The target was VapC, a bacterial ribonuclease of the kind found in toxin–antitoxin systems. The binding site was mostly helical. It offered hydrophobic side chains, with acidic and basic residues among them and a few loop positions alongside.

Target sequence: MPPGKLLPDTCAWIDFLRGRQTPLAVVLEQSLLSSEVMTCGVVLLELLQGIKSPREEELVQNALQALPHLEMSRDLWIKTGKLSSRLRSKGHILPLSDIIIAVLALEHNCAVLTVDRHFEVVPGLKAIKGSL

Starting nanobody: DVQLQESGGGLVQAGGSLRLSCAASGSMNFVLLNGWWRQAPGKEREFVARIKVLGTAALADSVKGRFTISIDSAENTLALQMNRLKPEDTAVYYCFAKQPSLYWGQGTQVTVSS

Predicted starting complex, target first:
């Protein structure tokens, strides 16, 4: 069974929503039935900006609005900046979106469902690729 | 409070058809992840079919080509069309919906006689 709280990244949601038979989509579907699945602003932003059909946009927005939502705070923005700076000093340059997701997952004790290797360099972060 | 209620079950001869419907009370919609499981006498519950928010469906191998799952957004109902029914399809059929919690219906009996 997947662990307690899961924060799927944008690619996991795309695979799930488009009906792709990938490990990410399988784990996300199982987690929706057995675990707490979280959303956050960056993931919603990236999903919605990538949808071309207004009908699909409305369907996806309504479906995801009902799920628990993780919010940034001023403190979390500061933590995000400090983490980014520390990673850069060690030669790890990550997109801002990944750092935000990572800080939210750390703060809320979530595993990140992703195939993105950027998350591997974030200290203390649990990342799941769809193989258990 | 959300409640799911199945309808359309009953007794049918082998080779026949039934259409199950699942209606939601209150404000719940069949959106994120919805479907049907069944339980035959003396057996564990088993997956039958599910449909996602953008319409992608999956069915158990045992019912592919015979059953179809759909959502009627206008009526806010989840449907399972069952064709070419076999005695082994005899079971109590339960609908479910995830939005945001996981809700289950009370079940409806389908009996397929030889």
């Amino acid at each position: 069974m997947p662990p307690g709280k899961l924060l799927p990244d944008t690619c996991a949601w795309i695979d799930f929503l488009r009906g792709r038979q990938t490990p990410l989509a399988v784990v996300l579907e199982q987690s929706l039935l057995s675990s707490e699945v979280m959303t956050c602003g960056v993931v919603l932003l990236e999903l919605l900006q990538g949808i071309k059909s207004p009908r699909e946009e409305e369907l996806v927005q309504n479906a995801l609005q009902a799920l628990p939502h993780l919010e940034m705070s001023r403190d979390l923005w500061i933590k995000t900046g400090k983490l980014s700076s520390r990673l850069r000093s060690k030669g790890h340059i990550l997109p801002l979106s990944d750092i935000i997701i990572a800080v939210l997952a750390l703060e809320h004790n979530c595993a990140v469902l992703t195939v993105d290797r950027h998350f591997e360099v974030v200290p203390g972060l649990k990342a799941i690729k769809g193989s258990l | 409070d959300v409640q799911l209620q199945e309808s359309g079950g009953g007794l049918v001869q082998a080779g026949g058809s039934l259409r199950l419907s699942c209606a939601a009370s209150g404000s719940m919609n069949f959106v994120l992840l919805n479907g049907w499981w069944r339980q035959a006498p003396g057996k564990e519950r088993e997956f039958v079919a599910r449909i996602k928010v953008l319409g992608t469906a999956a069915l158990a191998d045992s019912v592919k080509g015979r059953f179809t799952i759909s959502i009627d957004s206008a009526e806010n109902t989840l449907a399972l069309q069952m064709n070419r029914l076999k005695p082994e399809d005899t079971a109590v059929y339960y609908c479910f919906a995830k939005q945001p919690s996981l809700y289950w219906g009370q079940g409806t009996q389908v009996t397929v006689s030889s």

Residues are numbered sequentially along each chain, not by an antibody scheme. All structures and binding effects here were calculated, and only experiments could confirm them.

In the starting model, the nanobody reached the target with all three CDR loops. Each design was made from the best one so far, which we will call the template, and compared with it.

## Design 1: methionine in CDR2

K52M was predicted to be harmful. The nanobody's lysine had rested against target F16, hydrogen-bonded to its backbone and formed a salt bridge with target E29. Methionine, similarly long but uncharged, kept only the packing. The lost polar contacts may have contributed, although one substitution could not show that they were required. The starting nanobody remained the template.

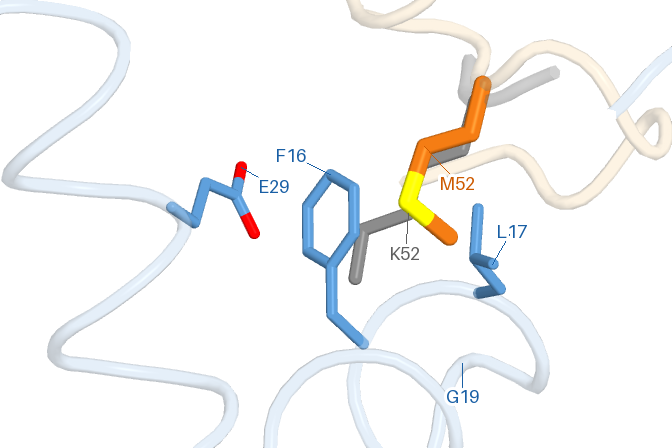
K52M beside target F16, L17, G19 and E29, with the old side chain in gray, the new one in orange and target residues in blue. In every panel, a dashed line is a polar contact in that particular model; only those that persist from model to model count as bonds in the text.

## Design 2: along CDR2

R50K/L54F/T56G was predicted to destabilize the complex severely, and was dropped. In the template, the nanobody's R50 paired with target E29, its L54 nestled among target L17, E56, L59 and V60, and its T56 touched target G19. The mutant could not be placed reliably. A shorter cation, a bulky ring or a more flexible backbone could each have been responsible.

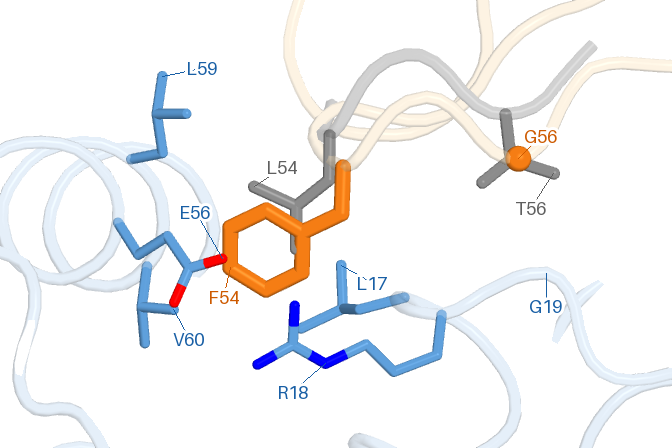
L54F and T56G, with target L17, R18, G19, E56, L59 and V60.

## Design 3: a ring at position 52

K52F was predicted to be harmless, but offered no gain. Phenylalanine gave up the lysine's contacts with target F16 and E29 and lay against target G19. Its neighbors adjusted: the nanobody's V53 reached target L17, and its L54 made a backbone-to-backbone hydrogen bond with that residue while letting go of target L59. Such exchanges may have offset the losses, so the lysine's salt bridge appeared replaceable. The template stayed as it was.

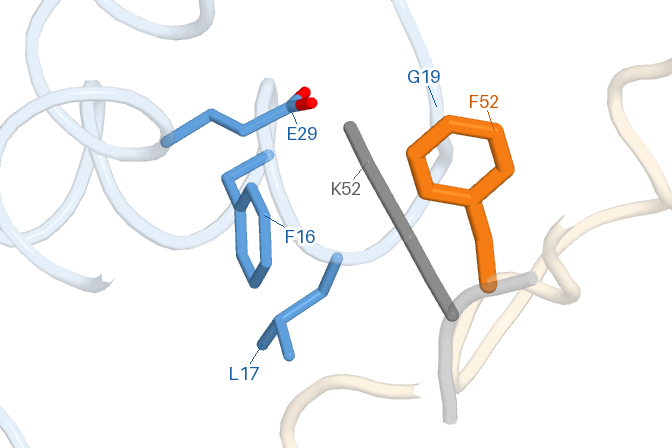
K52F, with target F16, L17, G19 and E29.

## Design 4: hydrophobic swaps

For L33I/V53F/F96L, the predicted effect was strongly negative. The nanobody's L33 and F96 had both leaned on target L33, the former also touching target E29, while its V53 met target L59 and A63. No dependable arrangement emerged for the mutant, leaving the cause open. All three positions stayed hydrophobic, so shape presumably mattered too. We kept the template.

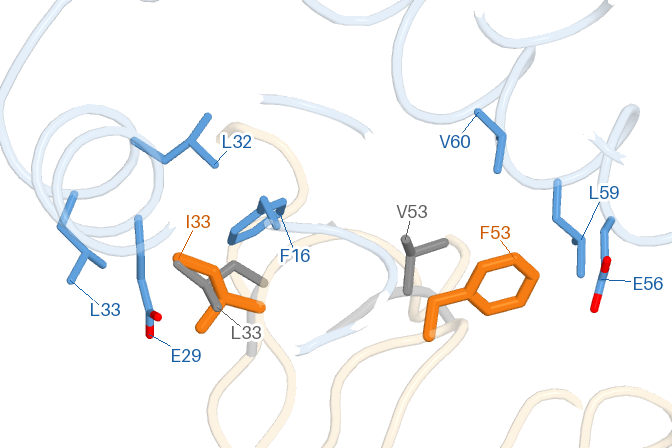
V53F and L33I, with target F16, E29, L32, L33, E56, L59 and V60.

## Design 5: across the three loops

L32I/T56G/Q99N was predicted to be very harmful, and was discarded. The nanobody's L32 had occupied a patch formed by target F16, L32, A63 and L67, its T56 met target G19, and its Q99 hydrogen-bonded to the backbone of target N62. The mutant's position was too uncertain to read contacts from. T56G had also appeared in design 2, which made it a suspect, but it was never tried alone.

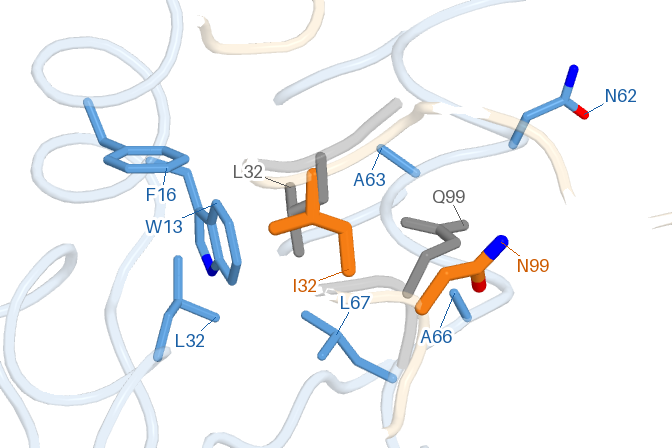
L32I and Q99N, with target W13, F16, L32, N62, A63, A66 and L67.

## Design 6: tyrosine in CDR1

L33Y was predicted to destabilize the complex. The nanobody's leucine had fitted against target E29 and L33, whereas the tyrosine variant gave no trustworthy model of binding. A larger, rigid ring may have been hard to accommodate against that helix. Leucine stayed.

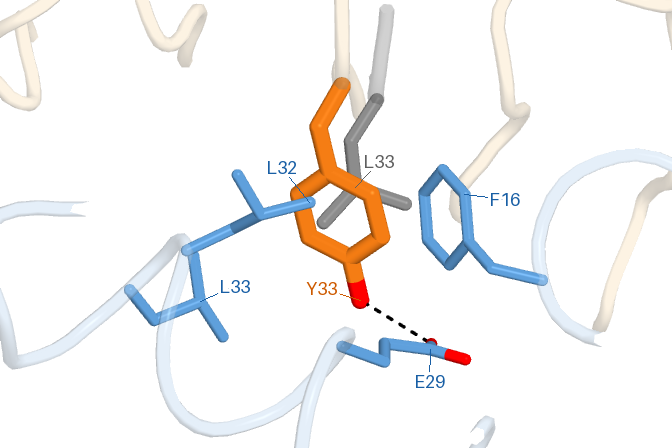
L33Y, with target F16, E29, L32 and L33.

## Design 7: threonine at position 52

K52T was predicted to be helpful, and became the template. Like methionine, threonine kept the packing against target F16 and lost the hydrogen bond and salt bridge. This time, however, the nanobody's F30 in CDR1 settled against target E58, L59 and N62. A compact residue at 52 may have let the loops sit more snugly, a benefit that the long methionine apparently did not offer.

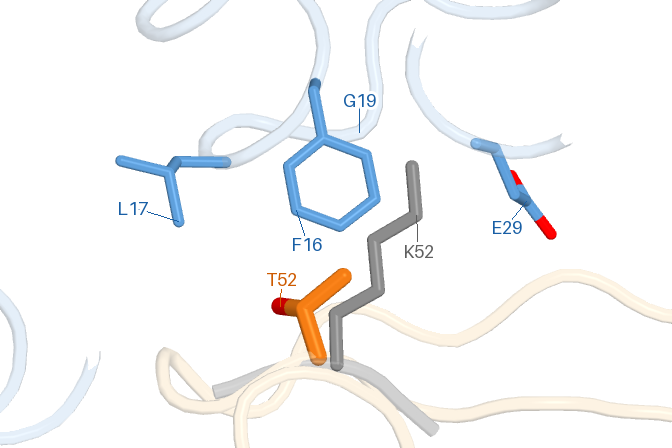
K52T, with target F16, L17, G19 and E29.

## Design 8: two amides and a leucine

The predicted effect of F30N/R50Q/F96L was sharply negative. Of the surface that the nanobody's F30 had covered, asparagine reached only target N62. Glutamine at 50 hydrogen-bonded to target E29 but could not form the arginine's salt bridge, and leucine at 96 only grazed target L33, which the framework residue W37 now met. Losing both aromatic packing and a charge pair was a plausible explanation, though the shares could not be separated. None of this was carried forward.

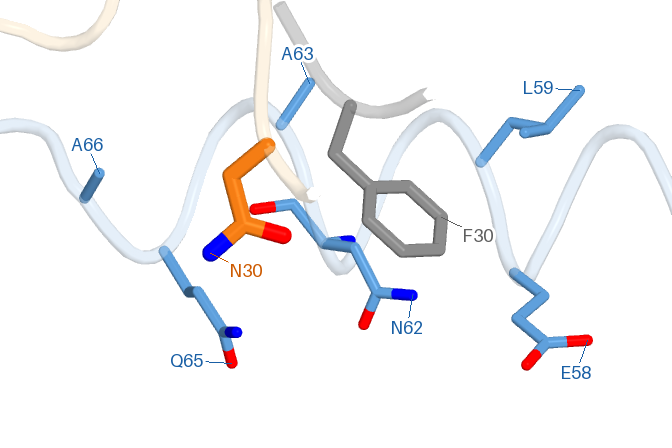
F30N, with target E58, L59, N62, A63, Q65 and A66.

## Design 9: serine in CDR3

P100S was predicted to stabilize the complex, and joined K52T in the template. Serine touched target A66 just as proline had. Elsewhere, the nanobody's L33 gained contact with target L32, and its L32 lost contact with target W13. Removing the proline ring may have relaxed CDR3, but these contacts did not clearly explain the gain.

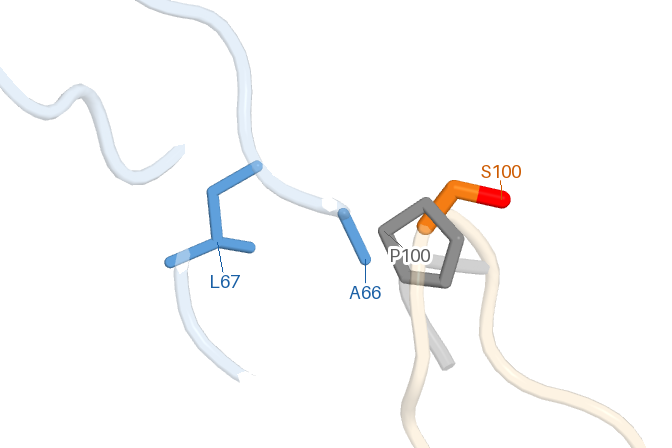
P100S, with target A66 and L67.

## Design 10: CDR1 and CDR2 together

N29T/L32I/A58R was predicted to be helpful, and all three mutations were kept. The nanobody's positions 29 and 58 had made no lasting contact before. Now threonine brushed target R55 and L59, and arginine formed a salt bridge with target E29, joining the nanobody's R50 at that acid. Isoleucine at 32 held target A63 and L67, as leucine had in the template, and also reached target F16 and L32.

The added charge pair and fuller packing probably outweighed the contacts lost at the nanobody's L33 and S100, though no mutation could take sole credit. L32I, also part of design 5, was evidently acceptable in this company.

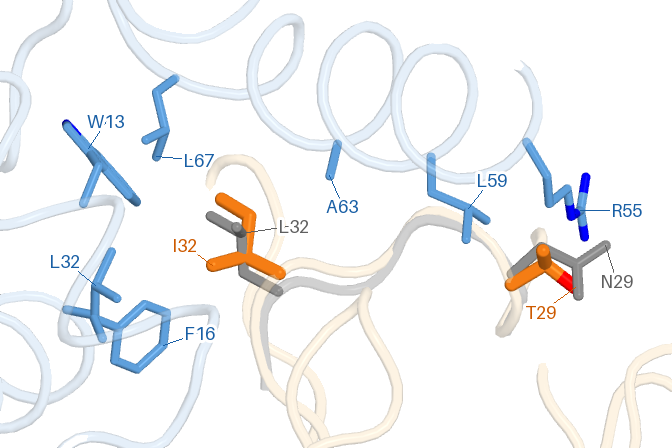
L32I and N29T, with target W13, F16, L32, R55, L59, A63 and L67.

## Design 11: glutamine in CDR3

With K98Q, the predicted effect was negative. The nanobody's lysine had lain along target L32 and hydrogen-bonded to its backbone. Glutamine preserved the packing but not the bond, suggesting that lysine's longer reach and charged tip suited this spot. The template kept its lysine.

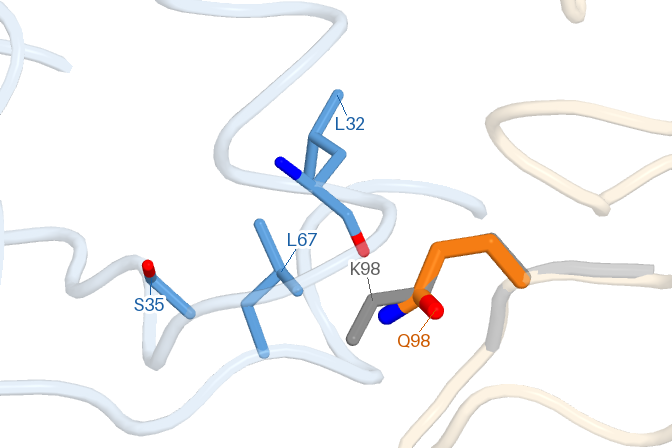
K98Q, with target L32, S35 and L67.

## Design 12: a leucine isomer

L54I was predicted to be neutral. Isoleucine retained the leucine's contacts with target L17, E56 and L59, and traded target V60 for R18. The nanobody's T56 slipped away from target R18 and G19, while its S100 returned to target A66. This pocket seemed to accept either aliphatic shape, and the template was left unchanged.

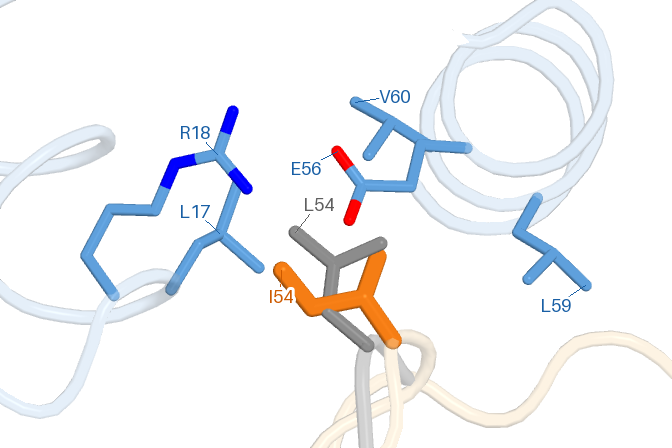
L54I, with target L17, R18, E56, L59 and V60.

## Design 13: two smaller side chains

T56A/F96L was predicted to stabilize the complex, and became the template. The nanobody's T56 had touched target R18 and G19 and hydrogen-bonded to the backbone of target L17. Alanine kept only the R18 contact, but the nanobody's T52 took over the bond to L17. Leucine at 96 still met target L33, where the framework's W37 moved in as the nanobody's L33 shifted toward target E29.

Trimming may have allowed a closer fit, although neither mutation was isolated. F96L, already seen in designs 4 and 8, was at least tolerated here.

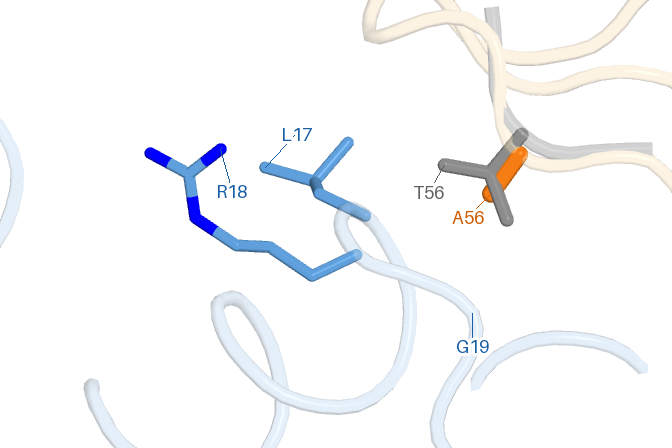
T56A, with target L17, R18 and G19.

## Design 14: charged substitutions

T52D/K98R was predicted to be highly harmful, and was set aside. Aspartate stayed against target F16 but lost the threonine's packing and hydrogen bond with target L17. The nanobody's I32 also came away from target F16 and L64. Arginine at 98 kept the lysine's contacts and added a hydrogen bond to the backbone of target S35. Suspicion therefore fell on the aspartate, an acid beside hydrophobic residues and near target E29, though the pairing left this unproven.

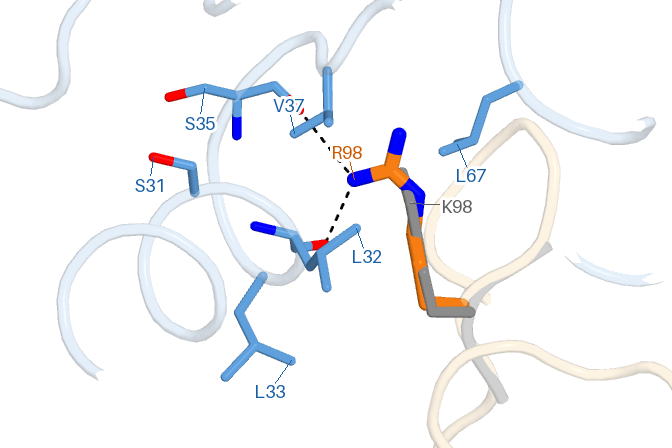
K98R, with target S31, L32, L33, S35, V37 and L67.

## Design 15: asparagine and alanine

F30N/R58A was predicted to destabilize the complex. Where the nanobody's phenylalanine had covered target E58, L59 and N62, asparagine only skimmed target N62 and A63. Alanine at 58 gave up the salt bridge to target E29. As in design 8, the ring and a charge pair disappeared together, so either or both could have mattered. The template stood.

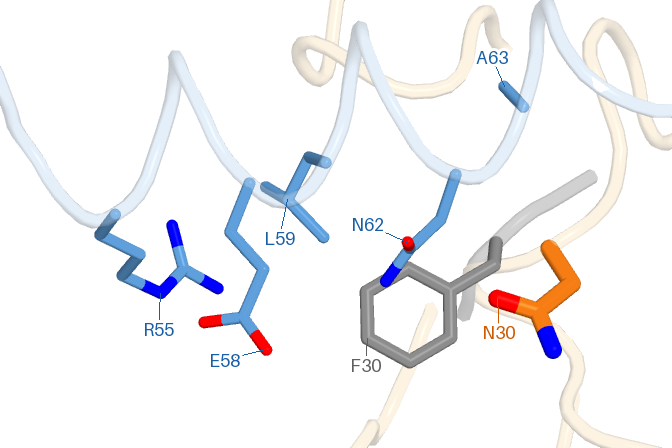
F30N, with target R55, E58, L59, N62 and A63.

## The overall best

The best was design 13, carrying N29T/L32I/K52T/T56A/A58R/F96L/P100S. It was predicted to bind far better than the starting nanobody, with a confidently modelled interface.

Final nanobody: DVQLQESGGGLVQAGGSLRLSCAASGSMTFVILNGWWRQAPGKEREFVARITVLGAARLADSVKGRFTISIDSAENTLALQMNRLKPEDTAVYYCLAKQSSLYWGQGTQVTVSS

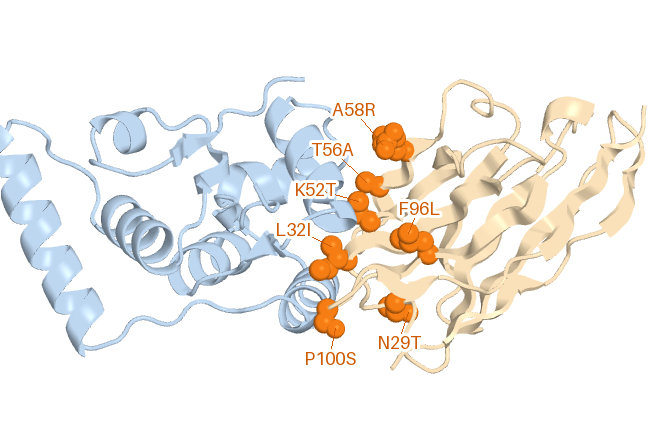
The whole final complex, with the target in pale blue, the nanobody in pale orange and side chains that differ from the start as orange spheres.

## What this target wanted

The predictions favored aliphatic side chains over the target's hydrophobic surface. The nanobody's I32 sat among target F16, L32, A63, L64 and L67, and its L33 met target F16 and E29. Its V53 and a leucine or isoleucine at 54 covered the region around target L59, with the aromatic F30 alongside. Its W37, L96 and L102 gathered around target L33.

For polar contacts, the favored design placed arginines at nanobody positions 50 and 58 against target E29, lysine at 98 against the backbone of target L32, and threonine at 52 against the backbone of target L17. It also had small residues at 56 and 100.

The predictions argued against tyrosine at nanobody position 33, methionine at 52 and glutamine at 98. More tentatively, because these came only in combinations, they disfavored an acid at 52, glycine at 56, new rings at 53 or 54, and giving up F30 or either arginine facing target E29.